The target is DNA polymerase IV 2 from Paenibacillus.

Target sequence: MSKQRVIFLADCQSFYASVEKATHPEYRNRPLVVAGDPARRSGIVLAACPLAKKYGITTAERLGEAMNKCPDLVVVRPRMQEYIKVSLQITGNSTVFYEPG

Starting minibinder sequence: PLTPEQLVAMSPEEMARTPAAELEEAFMRLIDYDDHDEMMRIFAKAGVTSLEGAIERMMEIMQGIMRRAKAEQQ

The two are predicted to dock like this:
Amino acid sequence: MSKQRVIFLADCQSFYASVEKATHPEYRNRPLVVAGDPARRSGIVLAACPLAKKYGITTAERLGEAMNKCPDLVVVRPRMQEYIKVSLQITGNSTVFYEPG
Amino acid sequence: PLTPEQLVAMSPEEMARTPAAELEEAFMRLIDYDDHDEMMRIFAKAGVTSLEGAIERMMEIMQGIMRRAKAEQQ
Repeated sequence: MSKQRVIFLADCQSFYASVEKATHPEYRNRPLVVAGDPARRSGIVLAACPLAKKYGITTAERLGEAMNKCPDLVVVRPRMQEYIKVSLQITGNSTVFYEPG
Repeated sequence: PLTPEQLVAMSPEEMARTPAAELEEAFMRLIDYDDHDEMMRIFAKAGVTSLEGAIERMMEIMQGIMRRAKAEQQ
């Protein structure tokens, strides 16, 4: 994976977690992950905020493992419609997701 | 209906021809698998054999869904 691709991937994960914290101010100071359905505990962690990472939570781990590390963890599912909406509001065609460089 | 296995194997051109709602539905089912090993077997059929690669592929799918949804709103 090239250096530019690694930076791009990290920006995507950061974007998803940032959108969730920005649209839920009650979660601003809470450890948070974007992941699959918490009722199932079987999903995969797609993104983790810096507070969640302090508990040792990493991307790619199972949600149940993450919840065991951090009982107060806020778990949100990906909200693709919200991410689309925020992306359209920011700058239109200049997103790093599609044309890096 | 689109399956998670089909979604993981999609080319960018196939995603561009598939309604964003169908892509999103299949994606949400993919990330809700009960068994990590079963999920990884799905990715392995598409040539993705590491958890880090699977996360990268899922991020690419999410980007494809966003691109398709933006095109639908033109």

All structures here are computed models, and every effect on binding is a prediction drawn from them, not a measurement.

## Candidate 1: Y33→V

The binder's Y33, in a loop, hydrogen-bonds through its backbone to target S42. Predicted binding after Y33→V is essentially unchanged, and the starting design remains the running best. Valine only grazes S42, suggesting that neither the ring nor that bond is essential.

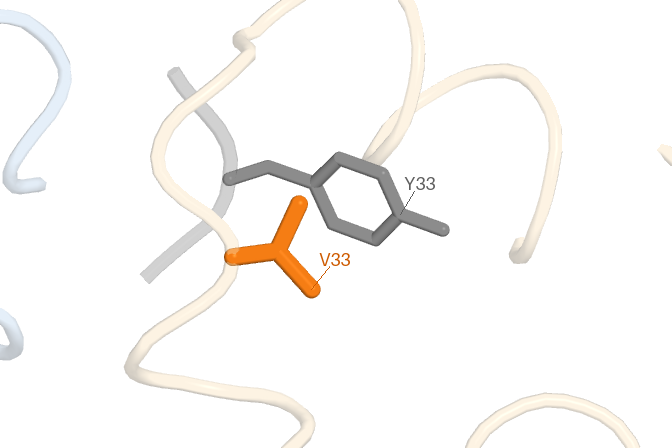
Y33→V, with the old side chain gray and the new one orange; target residues, blue in the close-ups, are too distant to appear here. The close-ups each come from a single predicted structure, whose polar contacts are dashed; the text counts only contacts that most of the models share.

## Candidate 2: M62→Y

M62, on the binder's helix 5, packs against target Y16, M80 and Y83. Substituting tyrosine severely impairs predicted binding. The model finds no reliable placement for the binder. Flexible methionine can mold itself to this hydrophobic patch, whereas a rigid, bulky ring probably cannot.

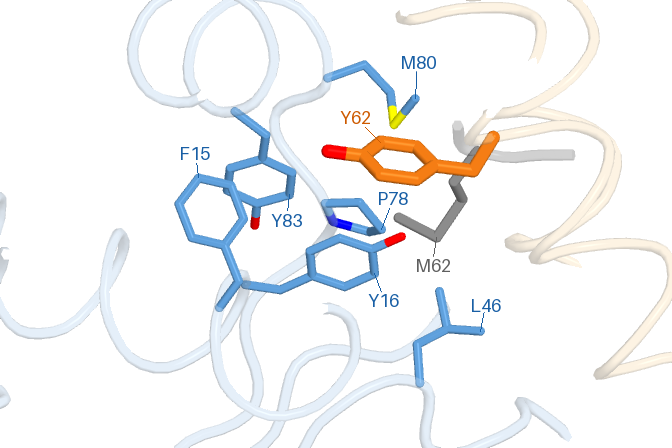
M62→Y among target Y16, L46, P78, M80 and Y83.

## Candidate 3: E60→M

E60, also on helix 5, has no persistent contact with the target. As far as modeled binding goes, E60→M is neutral. Methionine just brushes target F8, probably burying too little surface to matter.

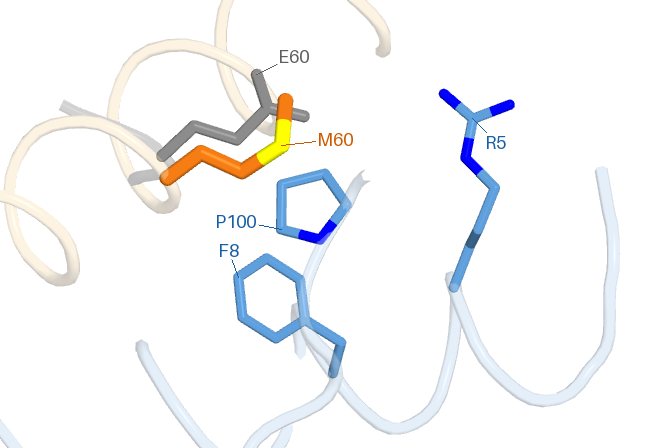
E60→M with target R5, F8 and P100.

## Candidate 4: R67→Q

The binder's R67, on helix 5, likewise lacks a steady partner. Computed binding after R67→Q stays about level. Glutamine finds no partner either, so the positive charge appears dispensable.

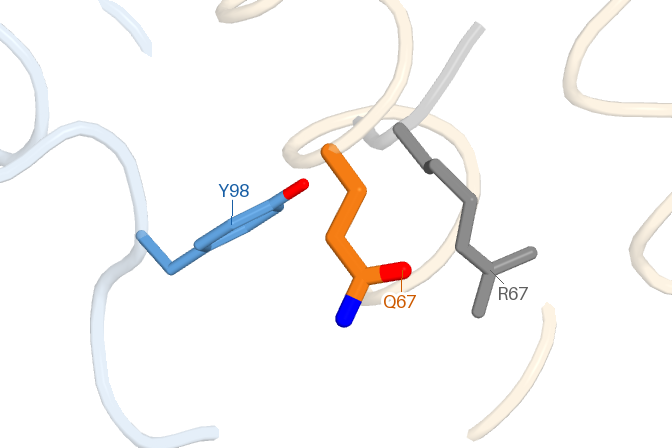
R67→Q near target Y98.

## Candidate 5: K70→P

K70, near the end of the binder's helix 5, lies against target L88. Changing it to proline has no net effect on predicted binding. The L88 contact disappears, while binder F27, M28 and D32 gain contacts elsewhere. Proline disrupts helices, but may be tolerated this close to the chain's end.

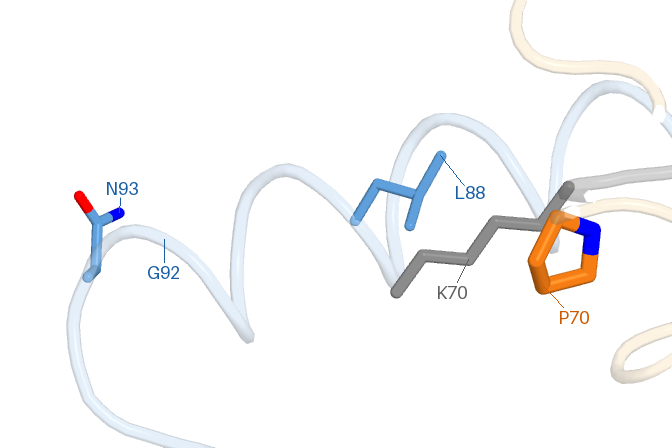
K70→P with target L88, G92 and N93.

## Candidate 6: Q73→R

Q73, at the tip of the same helix, skims target I84 and L88. For predicted binding, Q73→R is neutral. Arginine hydrogen-bonds to target Q81 and packs against L88, but such peripheral contacts may be worth little when water competes for the polar groups.

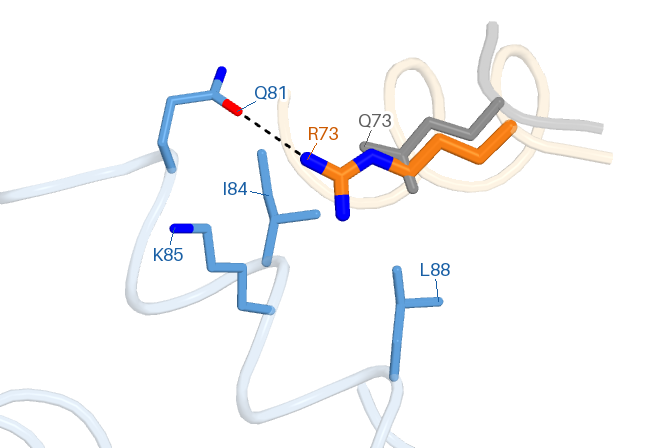
Q73→R with target Q81, I84, K85 and L88.

## Candidate 7: M59→V

The binder's M59 reaches from helix 5 to target Q13 and Y16, both helical, and to L46 on a strand. Predicted binding after M59→V is reduced, and the complex can no longer be modeled with confidence. Valine is hydrophobic too, but probably too short to span these residues, and its branching near the backbone suits a helix less well.

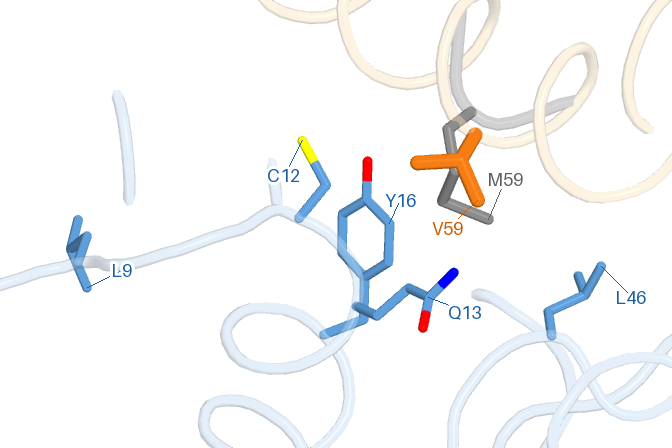
M59→V with target L9, C12, Q13, Y16 and L46.

## Candidate 8: I31→L

I31, on the binder's helix 3, rests against target G36, L46 and P78. The switch to leucine leaves modeled binding much as it was. Leucine keeps L46 and P78 but loses G36. Elsewhere, binder D37 forms a salt bridge with target R62, and binder K70 hydrogen-bonds to target T91. Either isomer seems to cover the patch adequately.

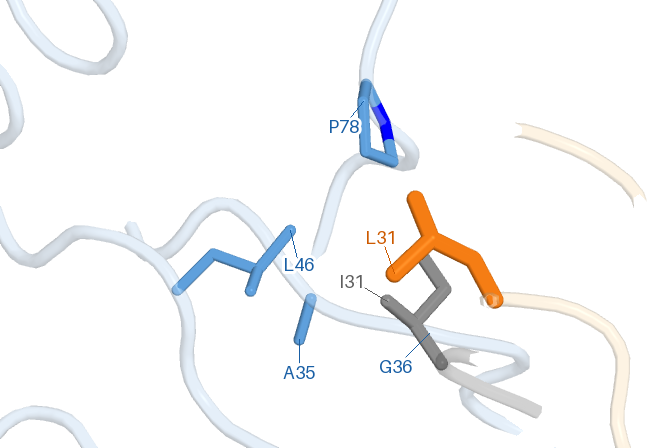
I31→L with target A35, G36, L46 and P78.

## Candidate 9: R67→L

This substitution puts a hydrophobic side chain in place of the binder's unpartnered R67. In the prediction, it neither helps nor harms binding. Leucine makes only glancing contact with target T95 and Y98, in a loop that apparently offers it little burial.

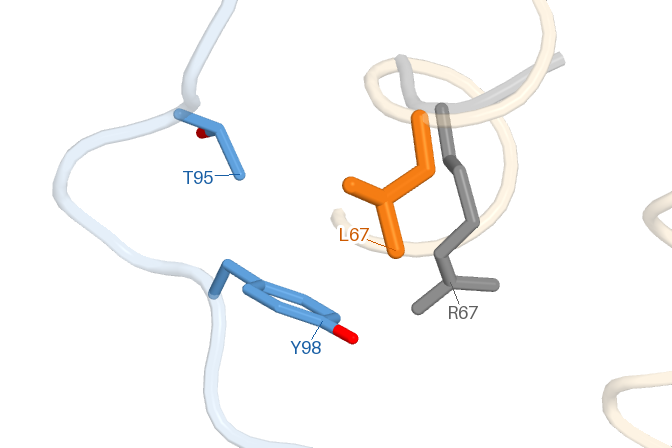
R67→L with target T95 and Y98.

## Candidate 10: A69→Y

The small A69, on the binder's helix 5, touches target I84. Predicted binding after A69→Y is greatly improved, and this candidate becomes the running best.

Tyrosine lies against M80 and Q81 on a target helix, probably covering surface that alanine cannot reach. Binder F27, M28 and E56 also gain contacts, but each of these has appeared in a neutral candidate, making the ring itself the likelier cause.

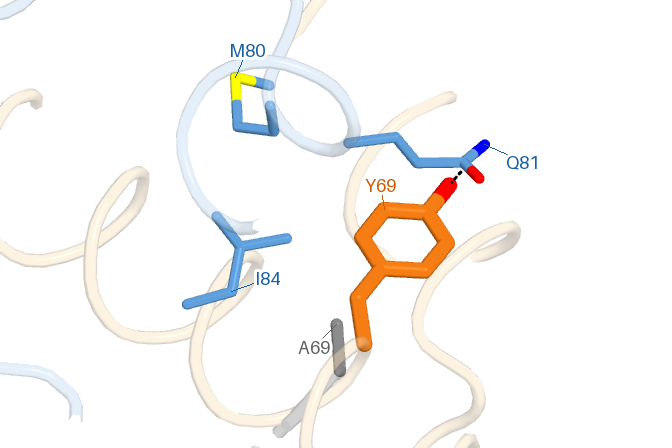
A69→Y with target M80, Q81 and I84.

## Candidate 11: L51→A

L51, early in the binder's helix 5, packs against target A60. Trimming it to alanine has no net effect on computed binding relative to the new running best. The contact fades, but binder H36 gains a hydrogen bond to the A60 backbone and binder I55 meets target T59, which may compensate.

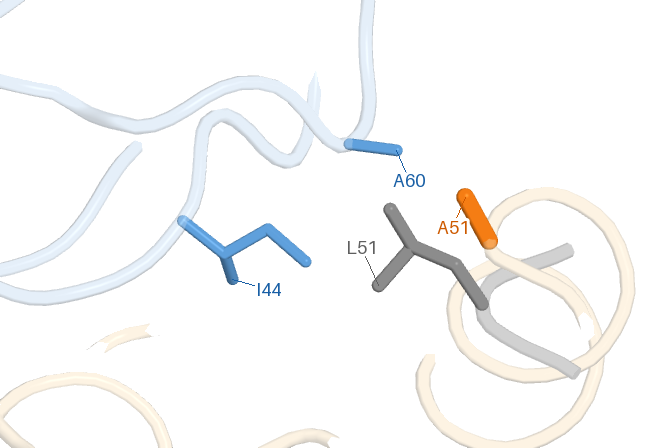
L51→A with target I44 and A60.

## Candidate 12: I55→L

One turn along, the binder's I55 contacts the target loop residues I44 and A60. As far as predicted binding goes, I55→L is beneficial, and it joins A69→Y in the running best.

Leucine keeps both partners and adds target L46 and T59. Branching farther from the backbone probably lets it fill this site better. Binder D32 and D34 also gain backbone hydrogen bonds to target R40 and S42, respectively, and a close approach of like charges between D32 and target D37 disappears.

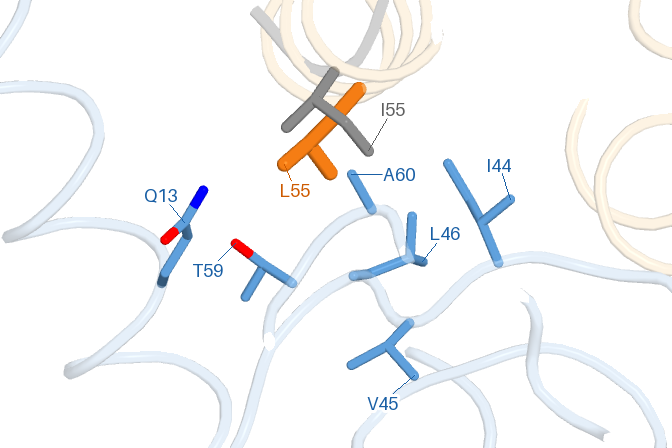
I55→L with target I44, V45, L46, T59 and A60.

## Candidate 13: M66→R

In the running best, M66 on helix 5 sits among target Y16, M80, Y83 and I84. Modeled binding after M66→R is weaker. Arginine packs against F15, Y16 and I84 and hydrogen-bonds to Y16 and S87, but gives up M80 and Y83. Binder M62 also loses Y83, and K70 loses L88. The new bonds probably fail to repay the lost packing and the cost of placing a charge in a hydrophobic site.

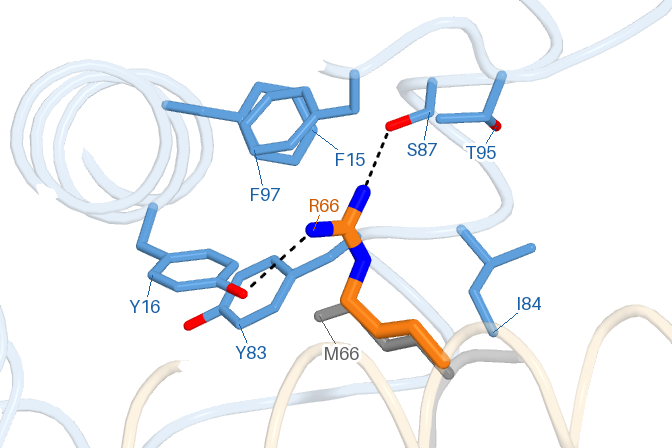
M66→R with target F15, Y16, Y83, I84 and S87.

## Candidate 14: R67→E

The binder's R67 now leans on target F97. Reversing its charge has no net effect on predicted binding. Glutamate holds no steady contact. With glutamine and leucine also tolerated, this position seems to contribute little to recognition.

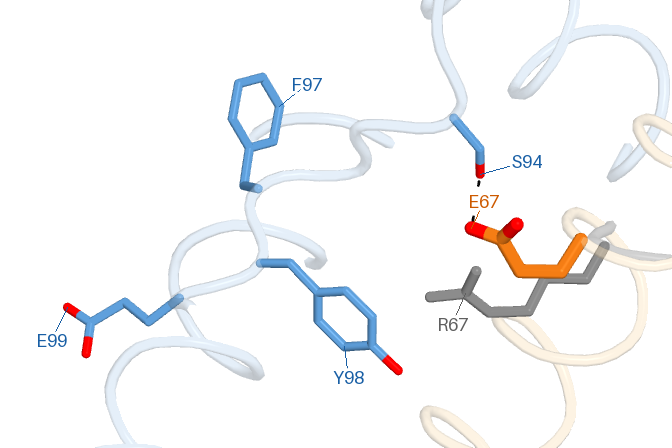
R67→E with target S94, F97, Y98 and E99.

## Candidate 15: M58→S

M58, on the binder's helix 5, packs against target I44 and L46. For computed binding, M58→S is beneficial, and it is carried forward with A69→Y + I55→L.

Serine hardly reaches either residue. Binder H36 gains a hydrogen bond to the target S42 backbone and binder M39 settles against target G43, while D32 loses its packing on R40 and D34 its bond to S42. Removing bulk may let helix 4, which carries H36 and M39, sit better on the target loop, but the contacts alone do not explain the gain.

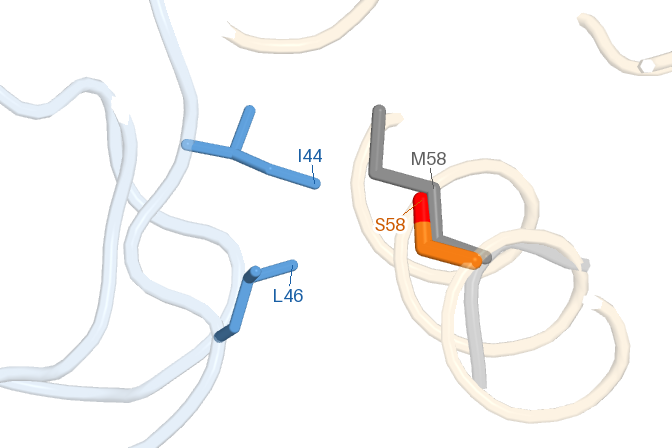
M58→S with target I44 and L46.

## Candidate 16: E60→K

In this running best, the binder's E60 forms a salt bridge with target R5. Predicted binding after E60→K is about the same. Lysine loses the bridge and merely grazes target P100, suggesting that the ion pair adds little.

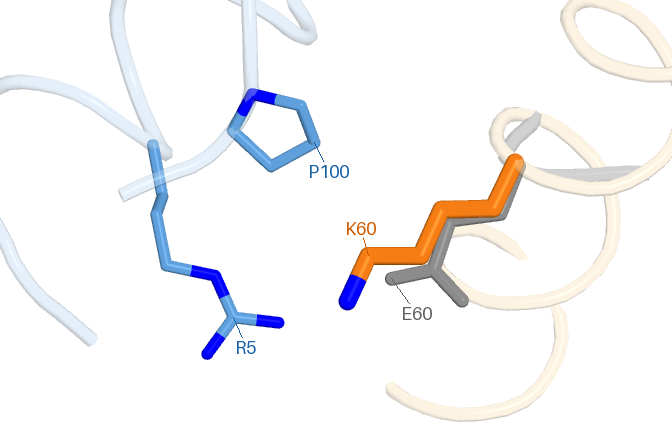
E60→K with target R5 and P100.

## Candidate 17: E60→V

Here the same R5-bridging glutamate is replaced by valine. The change has no net effect on modeled binding. Valine packs against target Y98, but as with methionine and lysine, the choice of side chain here seems to matter little.

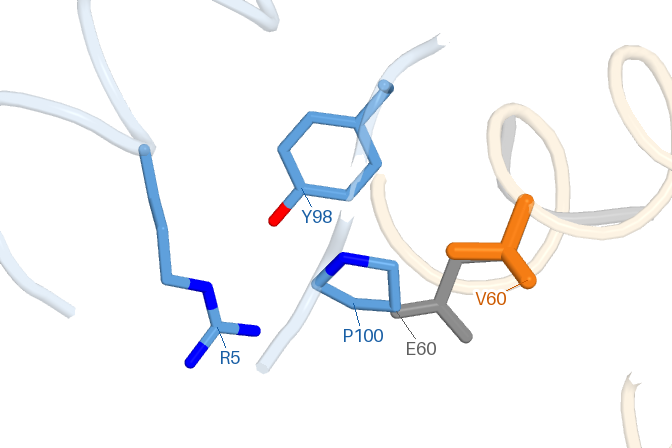
E60→V with target R5, Y98 and P100.

## Candidate 18: Y33→M

The binder's Y33 still makes its backbone hydrogen bond to target S42. As far as predicted binding goes, Y33→M is neutral. Methionine preserves the bond, and binder D34 gains packing against target R40. Together with the valine result, this suggests the side chain has little role.

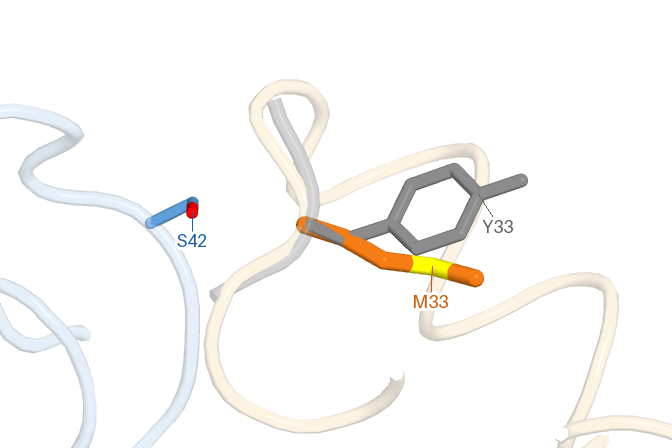
Y33→M beside target S42.

## Candidate 19: D32→R

D32, at the end of the binder's helix 3, forms a salt bridge with target R77. It also hydrogen-bonds to the backbone of target D37 and, through its own backbone, to R40. Predicted binding after D32→R falls sharply, and no trustworthy arrangement of the complex emerges. Arginine probably dismantles this compact network while setting a positive charge against R77.

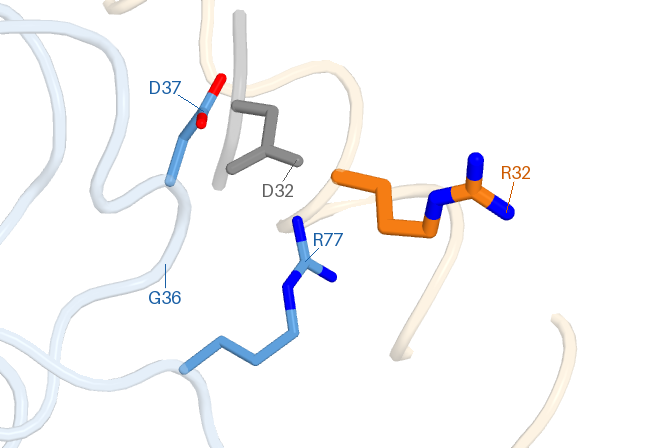
D32→R with target G36, D37 and R77.

## What the target favors

The best design overall is candidate 15, which carries I55→L + M58→S + A69→Y. Its interface is modeled with confidence, and its predicted binding is far better than that of the start.

Final sequence: PLTPEQLVAMSPEEMARTPAAELEEAFMRLIDYDDHDEMMRIFAKAGVTSLEGALERSMEIMQGIMRRYKAEQQ

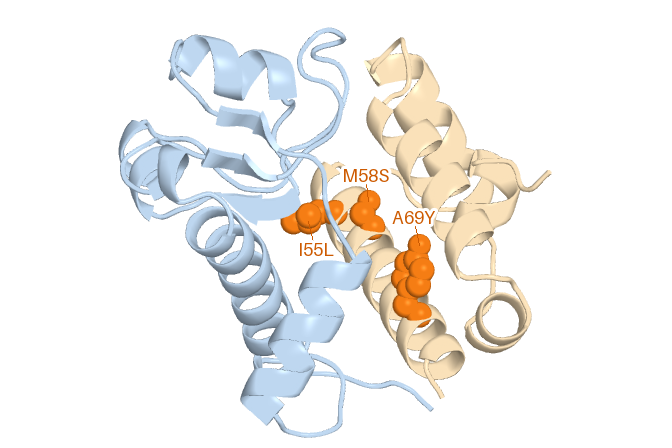
The final complex, with the target pale blue, the binder pale orange and the substituted side chains as orange spheres.

The predictions favor a hydrophobic face on the binder's helix 5, with each side chain shaped to its site. Flexible methionines at 59, 62 and 66 cover the surface around target Y16, L46, M80, Y83 and I84. Leucine at 55 reaches target L46, T59 and A60, while the small serine is preferred to methionine at 58. Tyrosine at 69, lying on target M80 and Q81, brings the largest predicted gain.

On helix 3, the models favor aspartate at 32, paired with target R77, beside isoleucine or leucine at 31. Binder positions 33, 51, 60, 67, 70 and 73 tolerate the substitutions tried, and new contacts there bring no clear predicted benefit.

The changes to avoid, by these predictions, are a short branched side chain at 59, a bulky ring at 62, and a positive charge at either the hydrophobic position 66 or the acidic anchor at 32.